# Mutating a minibinder against 7,8-dihydroneopterin aldolase

The starting design is a helical binder of 69 residues that rests its second and third helices against bacterial 7,8-dihydroneopterin aldolase, an enzyme of folate synthesis. All structures and changes in binding here are computed, not measured.

Target: MPQARPVLTARTPCNYHSAVSGDCISLKGMKFHTCVGLLPHEAHVPQPLELDLTVWLSLRQVGETDSPRELLDYRRLYAIVADTVGDSHHRLLEALCEKIASRTLETGQVDRVRVAARKPHAPIDGPIDYVEVVLERTRKDA

Starting design: GREEALERMARIIRERVGRSREPELVFHQLMAKFYMALKDVVSEEEIDRMFMELVEVFKEVLEEIRRRR

A model of the two together, with the target as the first chain:
């Protein structure tokens, strides 16, 4: 006669609070050769441009499960940057960064995005290593 | 005058870009210096016209580099 054992079930709450954490994914030092800038030669002759993209999203569930199903594909993030850089000549680094940020947020997969662009050959009176534009955008509340 | 400045800049481009292993980098470095020298003396419209001519000089130099290699 088998003895019945009590079934003890531990249930994790199905309701996880979505909160913006410090967790992020960064693509740093992405190098391009592209037409960027206000001067007419900058529209016709490519120059070096370096970009960083950082996105904030919770990584807890992916880290706990080791499940690639939950993973944000950083190759998609790279493609957004590369496609945006390659779409056209961009006059302002600010506009380029804004478009990258907007397209990244449009994926619906991230809570916040930071874009940095570095232009080493800016027409500046004096020796510098580069001009850098950095902007940060969050998903707006509806 | 302006024509002499343009010819001088074209000569500098041919010499420095033509000798470089990184011609696009050198071109942008030179054009930044040229802009800083001109921006307070020459109108933006005239700078635009001069710089488009210098783009054509650069393209000629690139073709010469490609033929040699």
């Amino acid at each position: 006669m088998p003895q019945a054992r009590p079934v003890l079930t531990a249930r994790t709450p199905c309701n996880y609070h979505s909160a913006v954490s410090g967790d992020c994914i960064s693509l740093k030092g992405m190098k391009f050769h592209t037409c960027v800038g206000l001067l007419p030669h900058e529209a016709h002759v490519p120059q070096p441009l370096e970009l960083d993209l950082t996105v904030w999203l919770s990584l807890r569930q992916v880290g706990e499960t080791d499940s690639p199903r939950e993973l944000l594909d950083y190759r998609r993030l790279y493609a957004i940057v590369a496609d945006t850089v390659g779409d056209s000549h961009h006059r302002l680094l600010e506009a380029l960064c804004e478009k990258i940020a907007s397209r990244t947020l449009e994926t619906g997969q991230v809570d916040r995005v930071r874009v940095a662009a570095r232009k080493p050959h800016a027409p500046i009176d004096g020796p510098i290593d580069y001009v850098e534009v950095v902007l940060e955008r969050t998903r707006k509340d509806a | 005058g302006r024509e002499e400045a343009l010819e001088r800049m074209a000569r500098i481009i041919r010499e420095r870009v033509g000798r470089s292993r990184e011609p696009e980098l050198v071109f942008h470095q030179l054009m930044a210096k040229f802009y800083m020298a001109l921006k307070d003396v020459v109108s933006e419209e005239e700078i635009d016209r001069m710089f488009m001519e210098l783009v054509e000089v650069f393209k000629e130099v690139l073709e010469e580099i490609r033929r040699r290699r």

Helix 2 of the binder runs from the target's His33, past its His41 and Val45, to its loop around His121 and Asp125. Helix 3 covers the target's Pro40, His41, His44 and Val45. Each round mutates the reference, meaning the best design so far.

## Round 1: p.Phe51Met

True or false: p.Phe51Met weakens binding to the target.

False; predicted binding barely shifts, and the reference stays. On helix 3, methionine lies against the target's His41 as phenylalanine does, so an aromatic ring seems dispensable here.

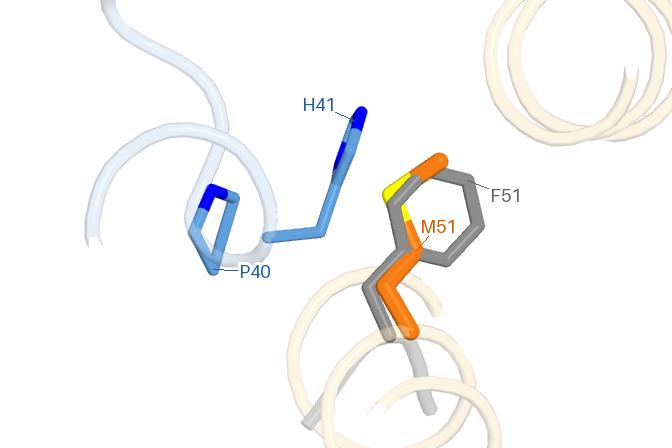
The p.Phe51Met mutation beside target Pro40 and His41, with the old side chain gray, the new one orange and target residues blue. Only one of the repeated predictions is pictured each time, with dashes for its possible hydrogen bonds; the text goes by what most predictions agree on, which may be fewer bonds.

## Round 2: p.Met31Gln

Is the p.Met31Gln variant going to bind worse?

Yes, it is predicted to, and it is dropped. Met31 on helix 2 touches the target's His41, whereas the glutamine variant cannot be placed reliably. A polar amide may be a poor substitute for methionine's greasy thioether.

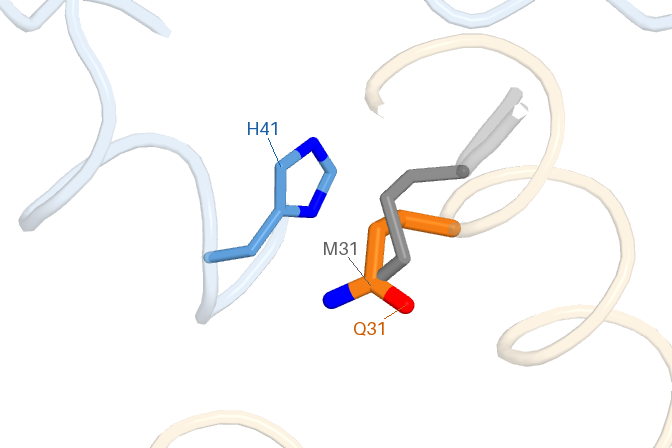
The p.Met31Gln mutation beside target His41.

## Round 3: p.His28Gln and p.Asp48Phe

Compared with the reference, do p.His28Gln and p.Asp48Phe improve binding?

Yes, predicted binding improves, and the pair is carried forward. His28 touches the target's Glu42, Val45, Gln47 and His121 and hydrogen-bonds to its backbone at Val45 and Pro46. Gln28 keeps His121 and hydrogen-bonds to the target's His41 instead. Phe48, like the aspartate, rests on target Pro40.

Nearby, the binder's Ala32 and Lys33 reach target Asp125, while its Gln29 and Met36 lose contacts with that loop. This round cannot divide the credit between the mutations.

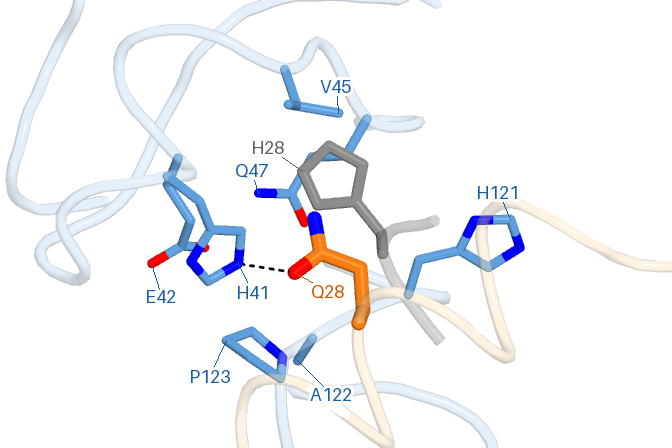
The p.His28Gln mutation among target His41, Glu42, Val45, Gln47 and His121.

## Round 4: p.Ala32Gly

So if I introduce p.Ala32Gly, does binding go down?

No, it is predicted to go up, giving a new reference. Ala32 on helix 2 presses against target Pro123, Ile124 and Asp125, while glycine only grazes Leu39 and Pro123. The binder's Lys33 also loses a salt bridge to target Asp125. These losses do not explain the gain, though removing the methyl group might ease crowding.

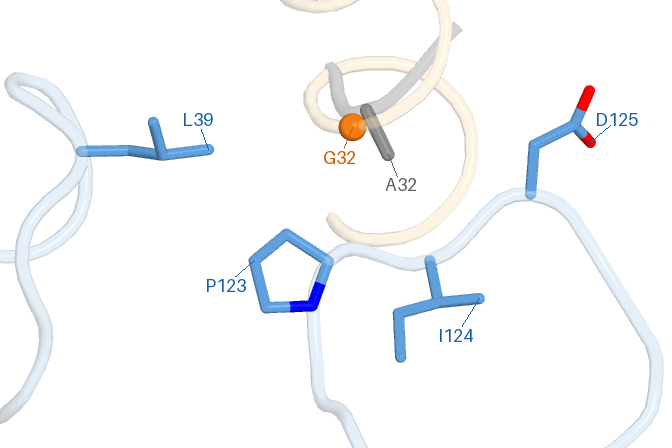
The p.Ala32Gly mutation near target Leu39, Pro123, Ile124 and Asp125.

## Round 5: p.Glu24Leu and p.Met31Val

True or false: p.Glu24Leu with p.Met31Val makes a weaker binder.

True, much weaker by prediction, so both are discarded. The variant has no dependable binding position. Leucine cannot make Glu24's hydrogen bond to target His33, and short, branched valine may miss the target's His41, which Met31 reaches. Either could be responsible.

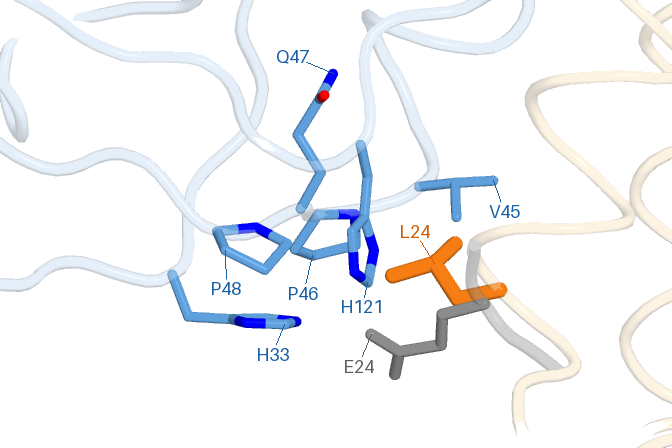
The p.Glu24Leu mutation near target His33, Val45, Gln47 and His121.

## Round 6: p.Glu24Gln and p.Met31His

Will the variant with p.Glu24Gln and p.Met31His bind worse?

Yes, far worse in the model, and the reference stands. Its placement is again uncertain. Glutamine could in principle still hydrogen-bond to target His33, while histidine puts a rigid, polar ring where flexible Met31 meets target His41. Suspicion falls on position 31, without proof.

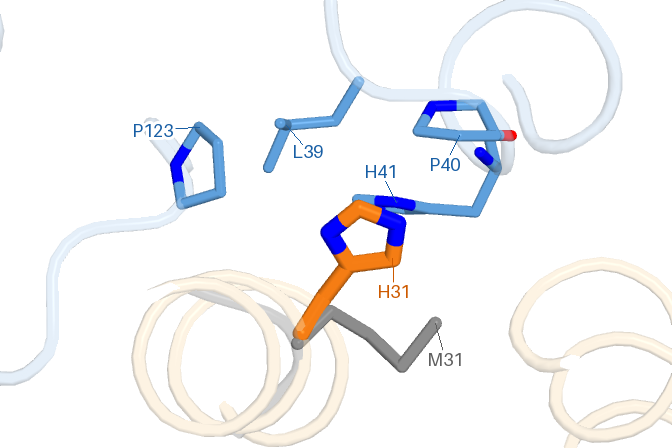
The p.Met31His mutation, laid onto the earlier design's pose, near target Leu39, Pro40, His41 and Pro123.

## Round 7: p.Lys33Arg

Has the p.Lys33Arg version improved on the reference?

Yes, computed binding improves, and arginine is kept. Lys33 on helix 2 merely touches the target's Asp125, whereas Arg33 also forms a salt bridge with it. The longer reach and broad guanidinium group probably suit that carboxylate.

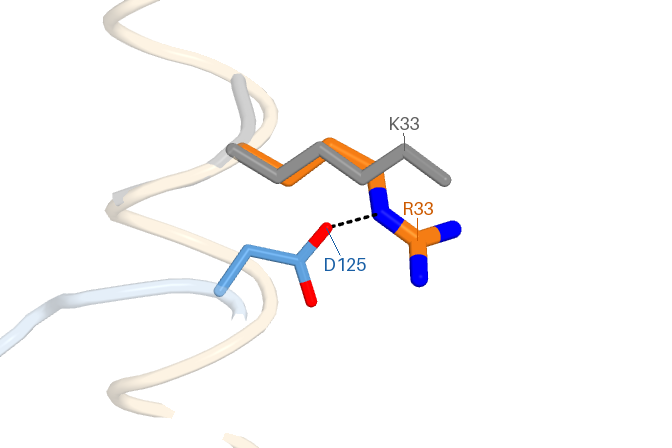
The p.Lys33Arg mutation beside target Asp125.

## Round 8: p.Glu24Leu

If I introduce p.Glu24Leu alone, does binding drop?

No, it is expected to hold steady, and Glu24 stays. Leucine trades the hydrogen bond to target His33 for packing against Gln47 and His121. The binder's Gln28 gains hydrogen bonds to target Glu42, Gln47 and the His121 backbone, while its Phe27 leaves target Val45. This tolerance points to p.Met31Val as the trouble in round 5, although the reference has since changed.

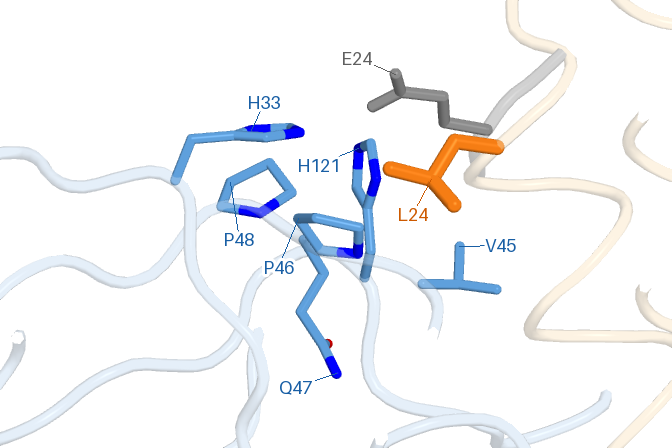
The p.Glu24Leu mutation near target His33, Val45, Gln47 and His121.

## Round 9: p.Leu25Lys and p.Phe48Glu

True or false: p.Leu25Lys with p.Phe48Glu weakens binding.

False, predicted binding strengthens, and both join the reference. Lys25 still leans on target His121, and Glu48 on target Pro40. Both can pack through their carbon stems while offering charged tips to water, but the unchanged contacts do not reveal which helps or why.

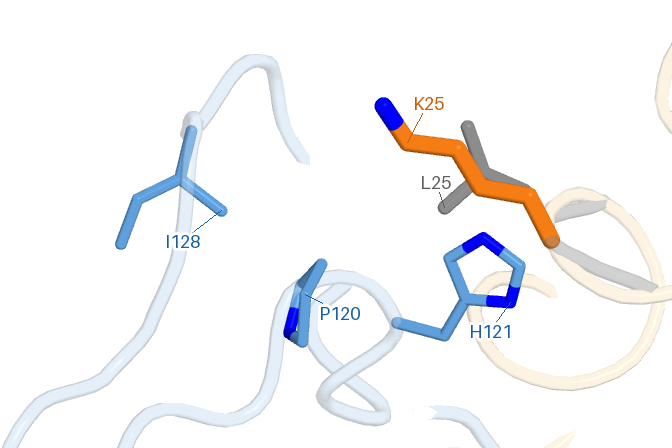
The p.Leu25Lys mutation near target Pro120, His121 and Ile128.

## Round 10: p.Arg16Glu

Is p.Arg16Glu going to make binding worse?

No, predicted binding is about equal, so Arg16 remains. Neither side chain at this helix 1 position makes lasting contact with the target, which probably explains why reversing the charge matters little.

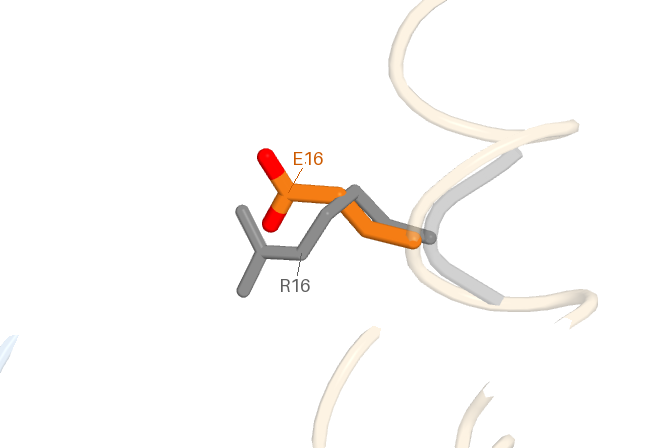
The p.Arg16Glu mutation, with no target residue close enough to draw.

## Round 11: p.Gln28His

Does p.Gln28His bind better than the reference?

No, predicted binding declines steeply, and Gln28 stays. Histidine keeps the hydrogen bond to target His41 and the contact with His121, and even adds Val45 and Gln47. The contacts thus leave the loss unexplained; perhaps a flexible amide fits between the target's histidines with less strain than a ring.

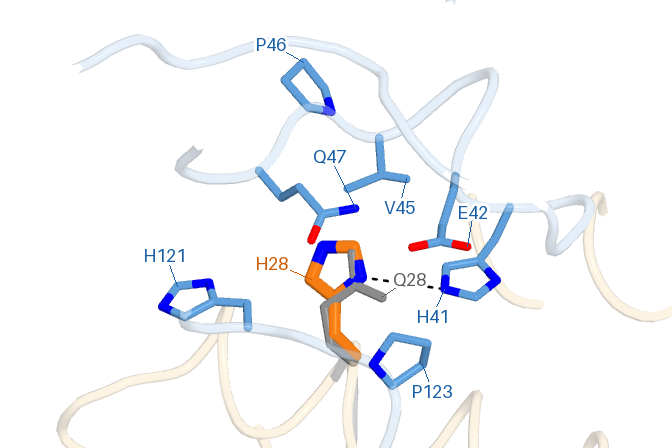
The p.Gln28His mutation among target His41, Val45, Gln47 and His121.

## Round 12: p.Phe58Tyr and p.Arg69Gln

So with p.Phe58Tyr and p.Arg69Gln, does binding go down?

No, it rises in the prediction, and this variant becomes the reference. Tyr58 on helix 3 preserves the aromatic contact with target Val45 and adds a hydroxyl. The binder's last residue has no steady target contact as arginine or glutamine. The source of the gain is unclear.

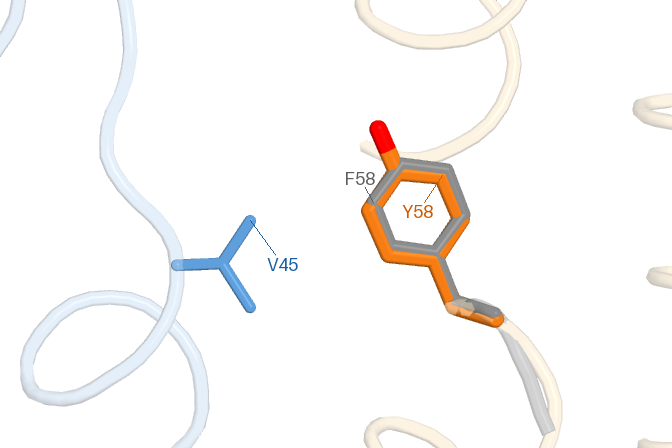
The p.Phe58Tyr mutation beside target Val45.

## Round 13: p.Gln29Asn and p.Val55Ile

True or false: p.Gln29Asn with p.Val55Ile gives a weaker binder.

True, according to the prediction, and neither is kept. Position 29 only brushes the target's loop around Ile124 either way. Ile55 adds target His44 to valine's contacts with His41 and Val45, and the binder's Tyr35 reaches target Pro40. However, the binder's Phe27, Met52 and Tyr58 lose target His41, Pro40 and Val45, respectively. The bulkier isoleucine may push its neighbors away, though it is not tested alone.

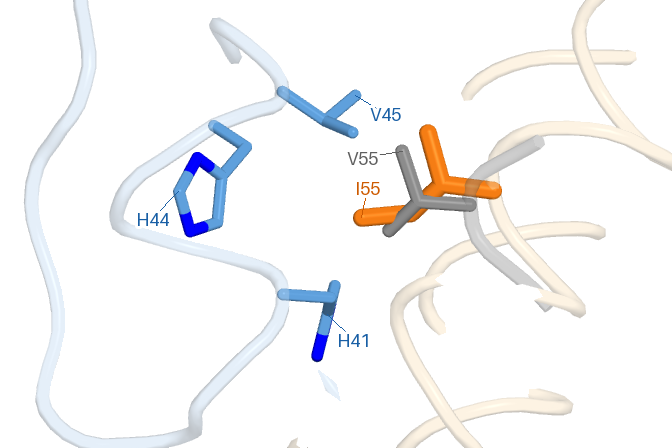
The p.Val55Ile mutation beside target His41, His44 and Val45.

## Round 14: p.Gln28His and p.Met52Leu

Will p.Gln28His with p.Met52Leu bind worse?

Yes, the model has it binding far worse, so the reference holds. His28 repeats its round 11 contacts, and the binder's Glu24 gains contacts with target His33 and His121. Leu52 keeps target His44 but loses Pro40, which Met52 reaches. Histidine alone already causes a large decline, so leucine's share is unknown.

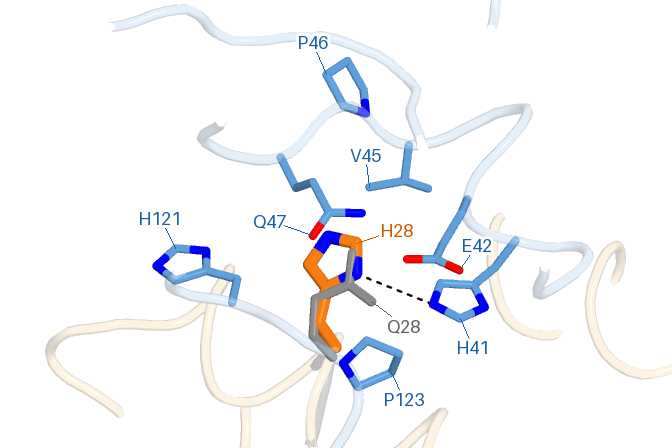
The p.Gln28His mutation among target His41, Val45, Gln47 and His121.

## Round 15: p.Gln28Asp and p.Asp40Gly

Do p.Gln28Asp and p.Asp40Gly improve on the reference?

No, computed binding falls sharply, and both are set aside. Asp28 retains glutamine's hydrogen bond to target His41 and contact with His121, so contacts offer no explanation. It is shorter and brings negative charge near target Glu42, which may be costly. Binder position 40 sits in a loop without steady target contact, but glycine could loosen the fold.

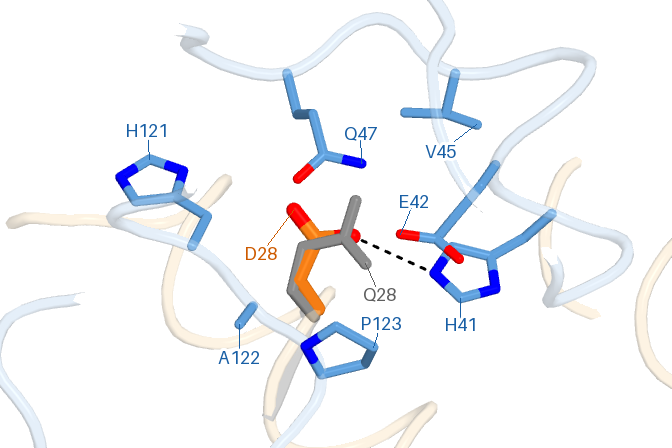
The p.Gln28Asp mutation among target His41, Glu42, Val45 and His121.

## Round 16: p.Arg33Glu

If I introduce p.Arg33Glu, does binding go down?

Yes, it is predicted to drop a long way, and Arg33 stays. Glutamate still touches target Asp125, but the salt bridge is gone and the two negative charges probably repel.

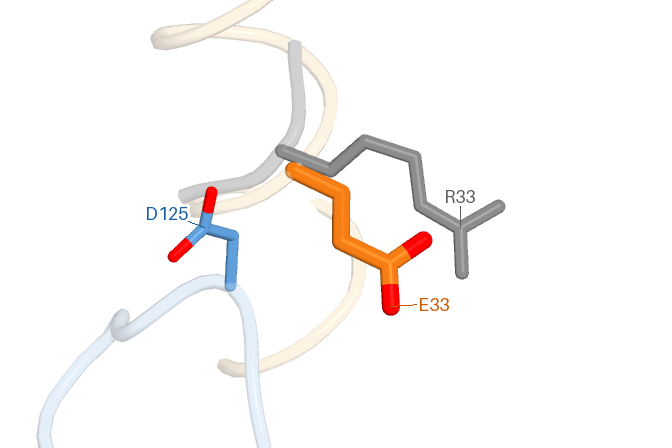
The p.Arg33Glu mutation beside target Asp125.

## Round 17: p.Arg33Glu and p.Tyr58Ile

True or false: p.Arg33Glu with p.Tyr58Ile weakens binding.

True, predicted binding is far weaker, and the reference is unchanged. The salt bridge to target Asp125 disappears again, and Ile58 hardly reaches target Val45. The binder's Met36 and Val55 pick up target Asp125 and His44, respectively, while its Met52 loses target Pro40. The charge reversal alone could account for the decline.

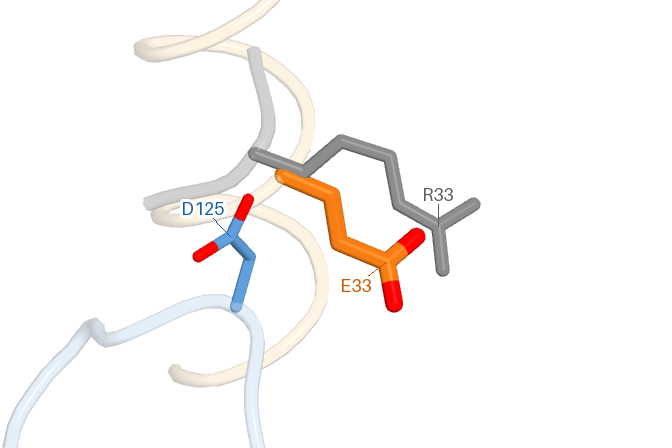
The p.Arg33Glu mutation beside target Asp125.

## The final design

The best design comes from round 12 and is predicted to bind far better than the start. It carries p.Leu25Lys, p.His28Gln, p.Ala32Gly, p.Lys33Arg, p.Asp48Glu, p.Phe58Tyr and p.Arg69Gln.

Final sequence: GREEALERMARIIRERVGRSREPEKVFQQLMGRFYMALKDVVSEEEIERMFMELVEVYKEVLEEIRRRQ

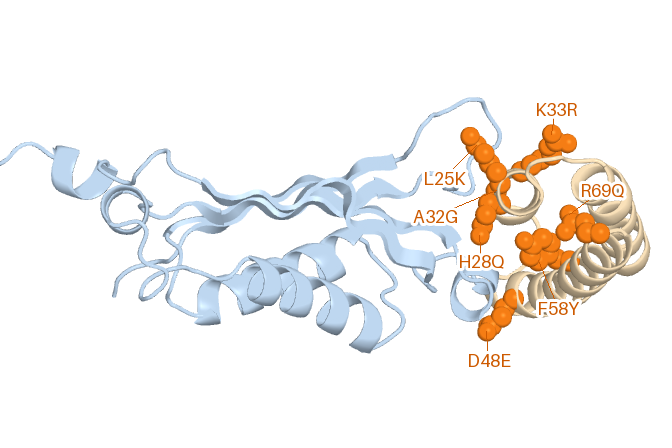
The final complex, with the target pale blue, the binder pale orange and side chains that differ from the start as orange spheres.

## What does this target want from a binder?

On helix 2, the predictions favor glutamine at 28 to hydrogen-bond with target His41, methionine at 31 against the same residue, tiny glycine at 32, and arginine at 33 to pair with target Asp125.

They also favor keeping a largely hydrophobic cover over the target's Leu39 to Val45 stretch, supplied by the binder's Phe27, Tyr35, Phe51, Met52, Val55 and Tyr58. Position 51 accepts methionine and position 24 accepts leucine. Lys25, Glu48 and Tyr58 suit the interface, though each arrives with a second mutation.

The clearest things to avoid are histidine at 28, glutamate at 33 and replacing Met31. Aspartate at 28 and isoleucine at 55 are suspect, but appear only in pairs. Extra contacts alone do not promise better predicted binding.